Designing a minibinder against a Pelotomaculum lipoprotein

The target is a periplasmic or secreted lipoprotein from Pelotomaculum, or possibly one domain of it: MGVTFTFEDIREICRRLGLSVRKSRNNYVLEGTDSEGNFLRVSVHWKADGRNLAKGTVSQIAKDLGFKDVADMRGFLQNKKRKR

The starting design is a helical minibinder of 89 residues: DRLDEAFDRLFKAAREAQKKPEKAARASKALLRKLQEFERAPGNPTPERGRRLERRSQRALRKLSRRDRRRAERAFRRFDRELEREARQ

Computed backbone of the complex, before any changes:
Amino acid sequence: MGVTFTFEDIREICRRLGLSVRKSRNNYVLEGTDSEGNFLRVSVHWKADGRNLAKGTVSQIAKDLGFKDVADMRGFLQNKKRKR
Amino acid sequence: DRLDEAFDRLFKAAREAQKKPEKAARASKALLRKLQEFERAPGNPTPERGRRLERRSQRALRKLSRRDRRRAERAFRRFDRELEREARQ
């Protein structure tokens, strides 16, 4: 069973990380700072329709948000007590 | 959208410089703040606002490494072209 994410999964990840999610022009922008004060910003062209995100998009989001990989991001989502 | 992509590349170029030694990291953070302020300003961006953004960014750009500066300047040129394209619509 492959690792998949929806837009709502990404919104929840961002909420827990203290990052904002906003619509800007034709994209969604995920932004904020990490615990070290480094600026994080990911822009995603995406439809909020409940479908799974493309694999490449998910991989890029995980990398840009500071996760080791997609599996790491999945583990973060699934463990409510995990800070990061 | 070409304009969004051009601006995203500019953000990414500035963000990559954050991973450098402290002086370059401070310059990168200053540049990122200017980009964020530009993005959040009300109304559609105009070529004049873009040129002003680039002018105000020169001090920070000069403090980046040569490689990071070239990358950021290339991204600014692309962004400026897309701003001009949008203005002609």

The site on the target comprises strand residues R22, N27, E31, R41 and S43, loop residues R25, D34 and G37 through L40, and helix residues Q60 and D64. All structures here are modeled, and every effect on binding is a prediction rather than a measurement. Mutations are always in the binder, and each variant is made from the incumbent, the best design so far.

1. Does R15K/R40W improve on the starting design? No, predicted binding declines. The variant keeps a positive charge in helix 1 and trades one for a bulky ring in helix 2. Neither design has a reliable placement on the target, so contacts cannot explain the difference.

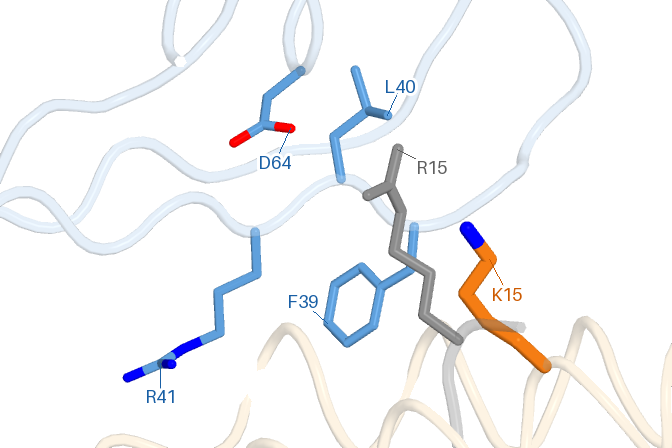
R15K is shown with the old side chain in gray, the new one in orange, and target F39, L40, R41 and D64 in blue. The close-ups each come from a single predicted structure, whose polar contacts are dashed; the text goes by what most predictions agree on, which may be fewer bonds.

2. Is L32F/E39Y a stronger or weaker binder than the incumbent? Weaker, by prediction. Helix 2 gains two aromatic rings and loses an acid, but the model still finds no convincing way to dock it.

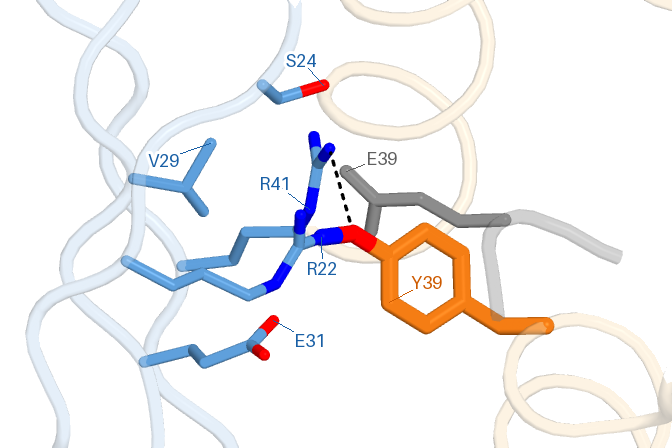
E39Y is shown with target R22, S24, V29, E31 and R41.

3. True or false: D8Q/E39K changes binding very little? False; predicted binding deteriorates. Removing two acids and adding a lysine may suit an arginine-rich site poorly, though there is no dependable pose to support that inference.

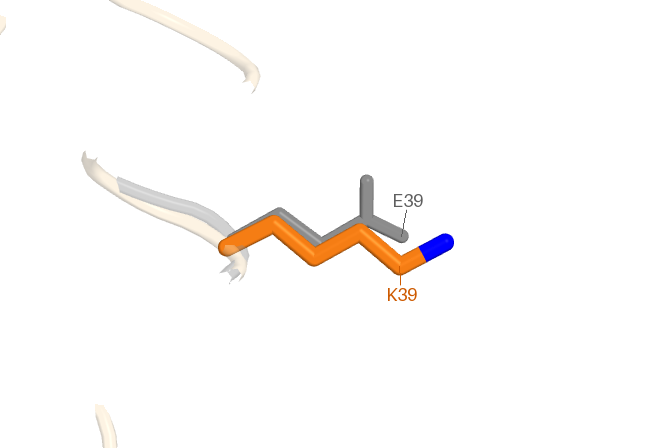
E39K is shown with the old binder laid onto the new pose and no target residue close enough to draw.

4. Would Q36T/E39M disrupt binding? Yes, it is expected to bind less well. Helix 2 exchanges an amide and an acid for a short branched side chain and a nonpolar one. Docking remains too uncertain to suggest a cause, and the starting design stays.

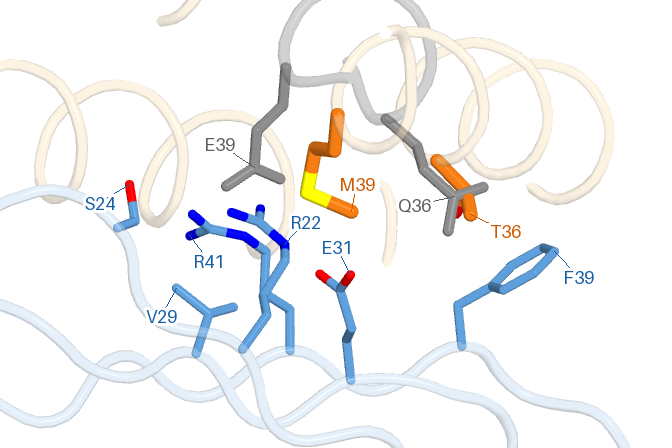
Q36T and E39M are shown with target R22, E31, F39 and R41, among others.

5. Compared with the incumbent, does L32F/S57F bind better? Yes, predicted binding improves, and both mutations carry forward. A credible pose emerges, with F32 in helix 2 resting against target F39, L40 and R41, while F57 in helix 3 makes no lasting target contact. The F32 ring plausibly suits this patch, including the flat face of arginine. However, L32F also appears in the weaker variant 2, so the credit belongs to the pair.

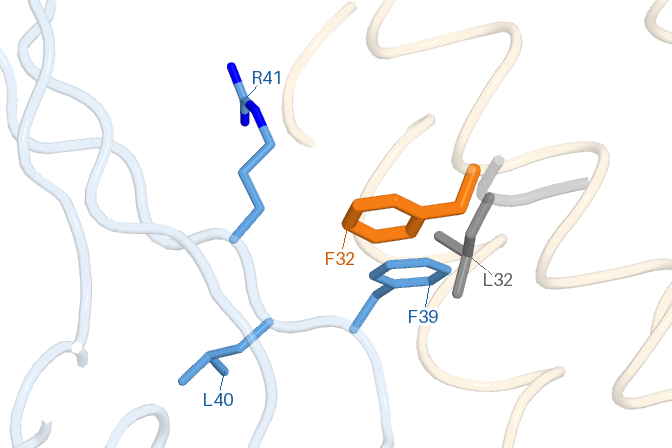
L32F is shown with target F39, L40 and R41.

6. Is E5L/F11Y stronger or weaker than the incumbent? Much weaker in the prediction, with no reliable pose. In the incumbent's helix 1, E5 has no consistent target partner and F11 lies against target R41. An added hydroxyl may fit badly there, though losing the acid could also matter.

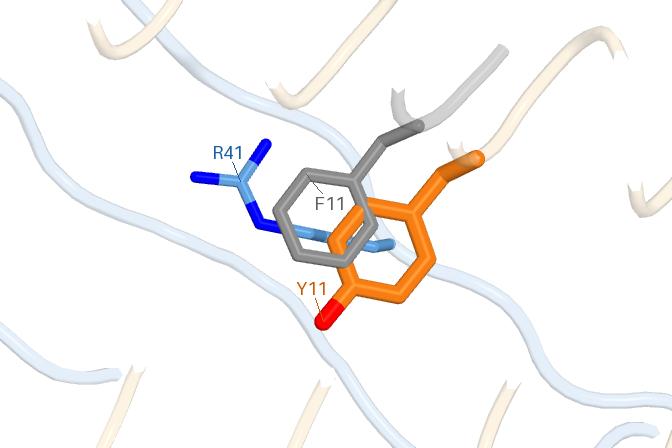
F11Y is shown with target R41.

7. True or false: F7L/E39D makes little difference? False; predicted binding improves, and this becomes the incumbent. L7 grazes target R41, where F7 has no stable contact. D39 keeps the salt bridges to target R22 and R41 and stays near the like-charged target E31, but gives up a hydrogen bond to target S24. Binder D4 gains one to target N27. The smaller side chains may let the helices settle better, though their effects cannot be separated.

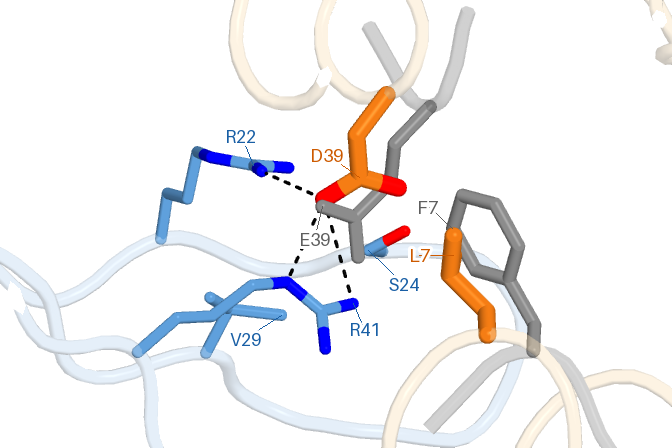
F7L and E39D are shown with target R22, S24, V29 and R41.

8. Would K29R/F32M disrupt binding? Yes, severely in the model, which no longer places the binder reliably. In the incumbent, K29 hydrogen-bonds to the backbone of target G37 and leans on target F39, while F32 covers target F39 through R41. A broader charged tip and a flexible replacement for the ring could each spoil that fit.

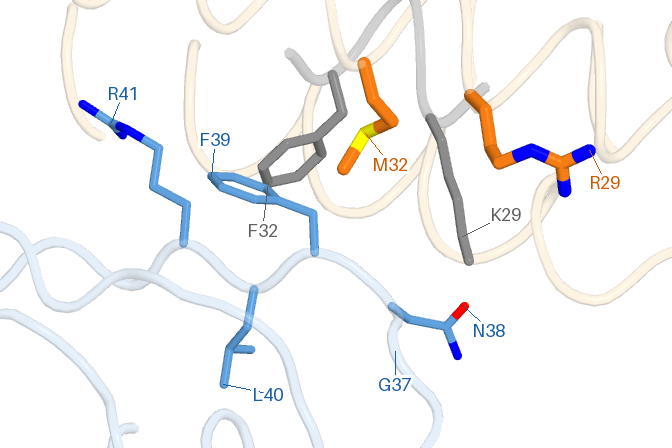
K29R and F32M are shown with target G37 through R41.

9. Does K29R/R33E improve on the incumbent? No, predicted binding declines. Both new side chains still touch target F39, but hydrogen bonds disappear from binder position 29 to target G37 and from binder Q36 to target E31. Keeping a positive charge at 29 apparently does not guarantee lysine's backbone bond.

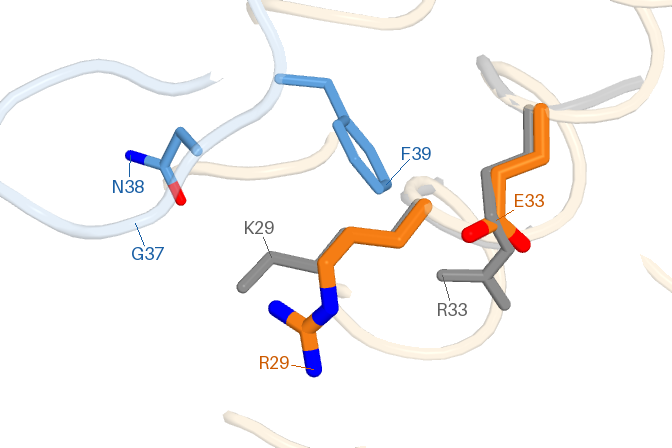
K29R and R33E are shown with target G37, N38 and F39.

10. Is K29R/E86R a stronger or weaker binder? Far weaker, as computed. R29 again touches target F39 without the bond to target G37. Position 86, in helix 4, has no persistent target contact before or after. Reversing its charge may be unfavorable near the target's arginines, but direct contacts do not explain the size of the drop.

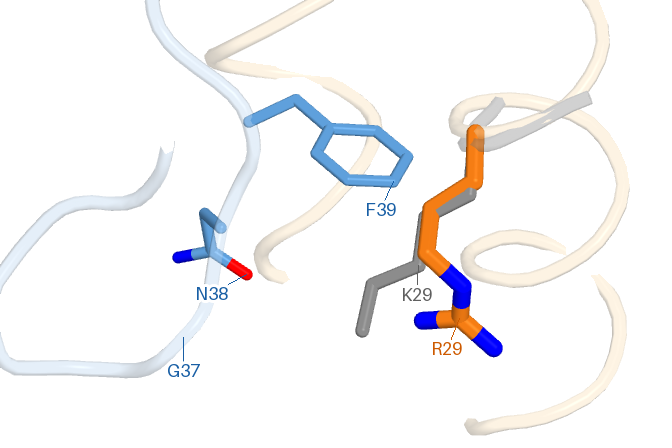
K29R is shown with target G37, N38 and F39.

11. True or false: K29M/R40Y leaves binding about the same? False; predicted binding deteriorates sharply, and docking becomes uncertain. Methionine lacks the amine that binder K29 offers target G37. Tyrosine relieves binder R40's proximity to the like-charged target R22, but cannot form its salt bridge with target E31. Either loss could contribute.

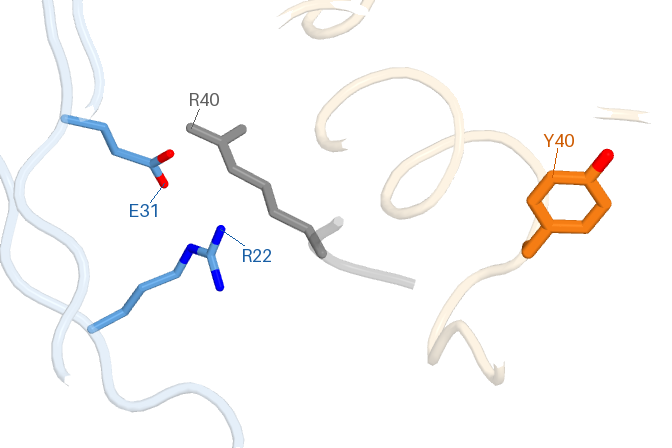
R40Y is laid onto the earlier design's pose, with target R22 and E31.

12. Would F11W/F32Y disrupt binding? Yes, the predicted loss is large, and no trustworthy pose remains. Both incumbent phenylalanines press on target R41, and binder F32 also meets target F39 and L40. The replacements are still aromatic, which suggests that size or polarity matters at one or both positions.

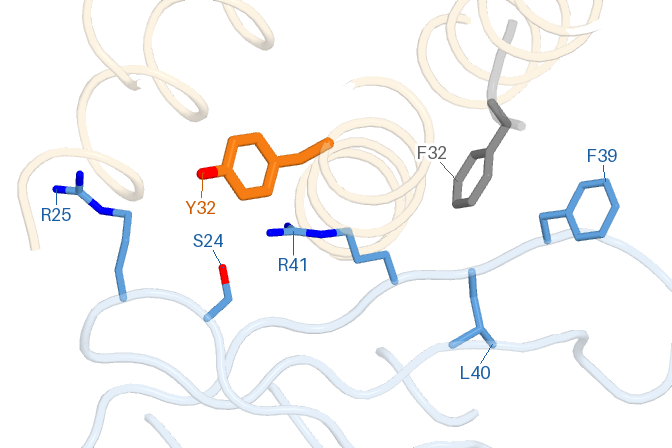
F32Y is laid onto the earlier design's pose, with target S24, R25, F39, L40 and R41.

13. Does L3N/R40F bind better than the incumbent? No, predicted binding falls steeply, leaving no clear pose. The incumbent's L3 only brushes target R25, while its R40 pairs with target E31. A ring again removes that charge pairing, although asparagine, a poor helix former, could also unsettle helix 1.

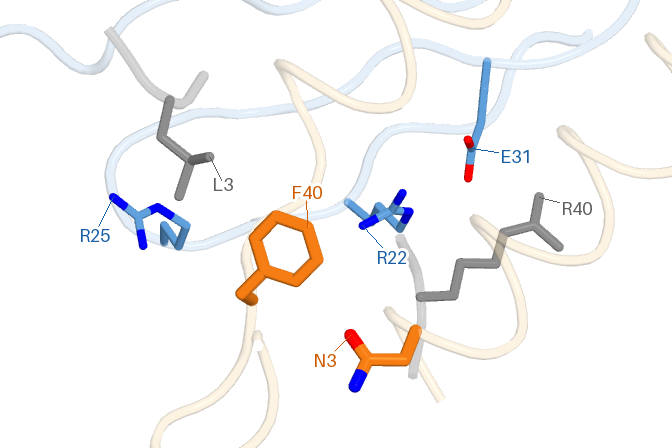
L3N and R40F are laid onto the earlier design's pose, with target R22, R25 and E31.

14. Is Q18V/K29E stronger or weaker than the incumbent? Much weaker by prediction, and its placement is unresolved. Binder Q18 normally sits against target N38 and F39 and hydrogen-bonds to the latter's backbone, much as binder K29 does to target G37. Neither valine nor glutamate offers a side-chain donor, so the grip on this loop probably suffers.

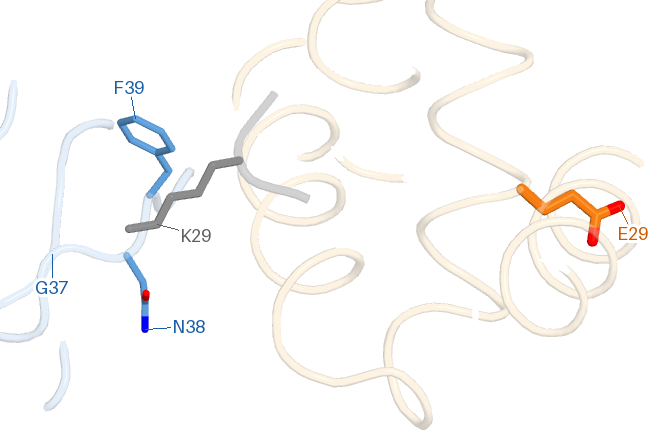
K29E is laid onto the earlier design's pose, with target G37, N38 and F39.

15. True or false: R33E/E86V hardly affects binding? False; computed binding deteriorates greatly. E33 retains contact with target F39, and position 86 still has no regular partner. Elsewhere, binder D4 and Q36 lose their hydrogen bonds to target N27 and E31, respectively, suggesting a shift across the interface.

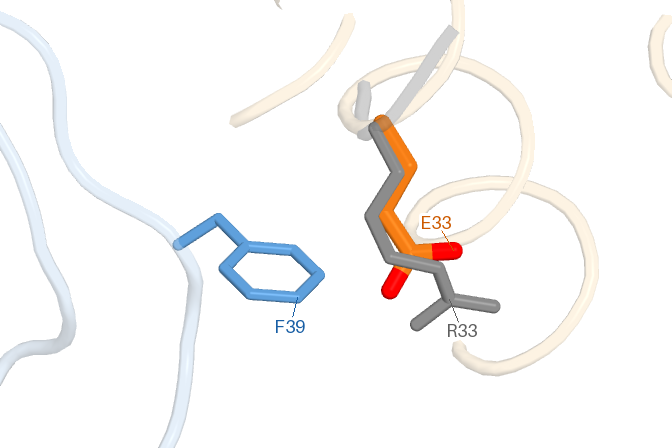
R33E is shown with target F39.

16. Would S28G/K34M disrupt binding? No, it enhances predicted binding, and both mutations are kept. Neither helix 2 position consistently touches the target, before or after. Binder R15 moves its hydrogen bond from the backbone of target F39 to that of target D64. A small rearrangement within the binder is possible, but the contacts give no direct explanation.

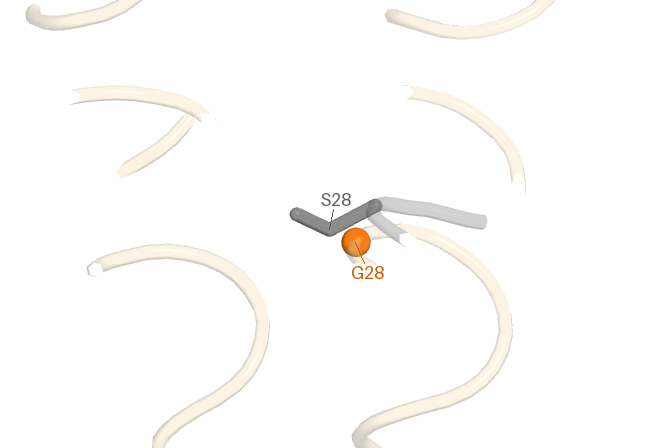
S28G is shown with no target residue close enough to draw.

17. Does Q18H/R33I improve on the incumbent? No, predicted binding declines greatly. H18 preserves glutamine's contacts with target N38 and F39, I33 still meets target F39, and binder K19 now reaches target N38. However, binder R15 leaves target L40 and D64 for the target F39 backbone, and binder K29 loses its bond to target G37. The cost may lie in these neighboring changes.

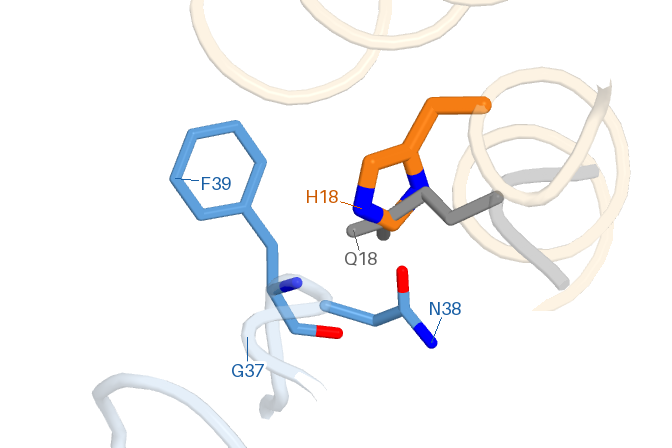
Q18H is shown with target G37, N38 and F39.

18. Is K29Q/F32Y a stronger or weaker binder? Far weaker in the model. Y32 keeps the ring's packing and adds a hydrogen bond to the target L40 backbone, while Q29 touches target F39 but misses target G37. Binder L7 loses target R41, binder Q36 loses its bond to target E31, and binder R15 switches from target D64 to F39. The new bond apparently cannot offset these changes.

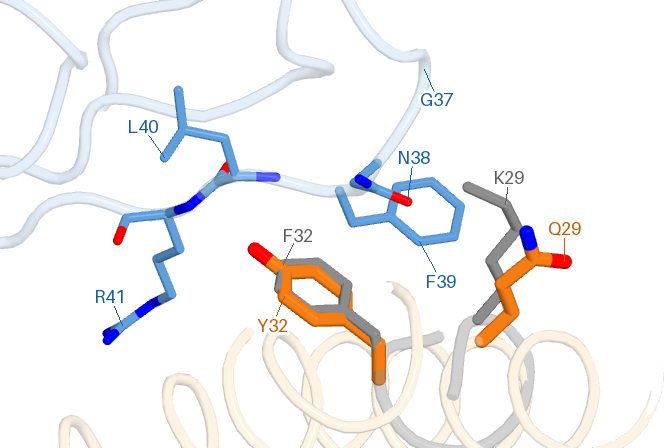
K29Q and F32Y are shown with target G37 through R41.

The best design overall is variant 16, which carries F7L/S28G/L32F/K34M/E39D/S57F. It has a confidently modeled interface and is predicted to bind far better than the start.

Its sequence is: DRLDEALDRLFKAAREAQKKPEKAARAGKALFRMLQEFDRAPGNPTPERGRRLERRFQRALRKLSRRDRRRAERAFRRFDRELEREARQ

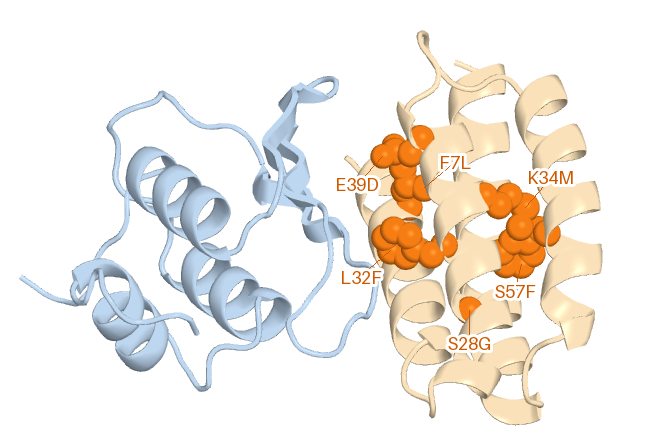
The final complex shows the target in pale blue and the binder in pale orange, with side chains that differ from the start as orange spheres.

What does this target want from a binder? The predictions favor phenylalanine at binder position 32 against target F39, L40 and R41, with binder F11 and L7 also on target R41. Around the target's G37 to F39 loop, they favor long polar side chains: binder Q18 and K29 both pack and bond to the backbone, and binder R33 adds packing.

They also favor complementary charges. In the final model, binder D4 and E86 pair with target R25, binder D8 with target R41, and binder D39 with target R22 and R41. Binder R15 pairs with target D34, and binder R40 with target E31, which binder Q36 also hydrogen-bonds.

The predictions disfavor every variant that replaces binder F11, Q18, K29, R33, R40, E86 or the acquired F32, even conservatively. Because the mutations come in pairs, these are cautions rather than verdicts on single residues.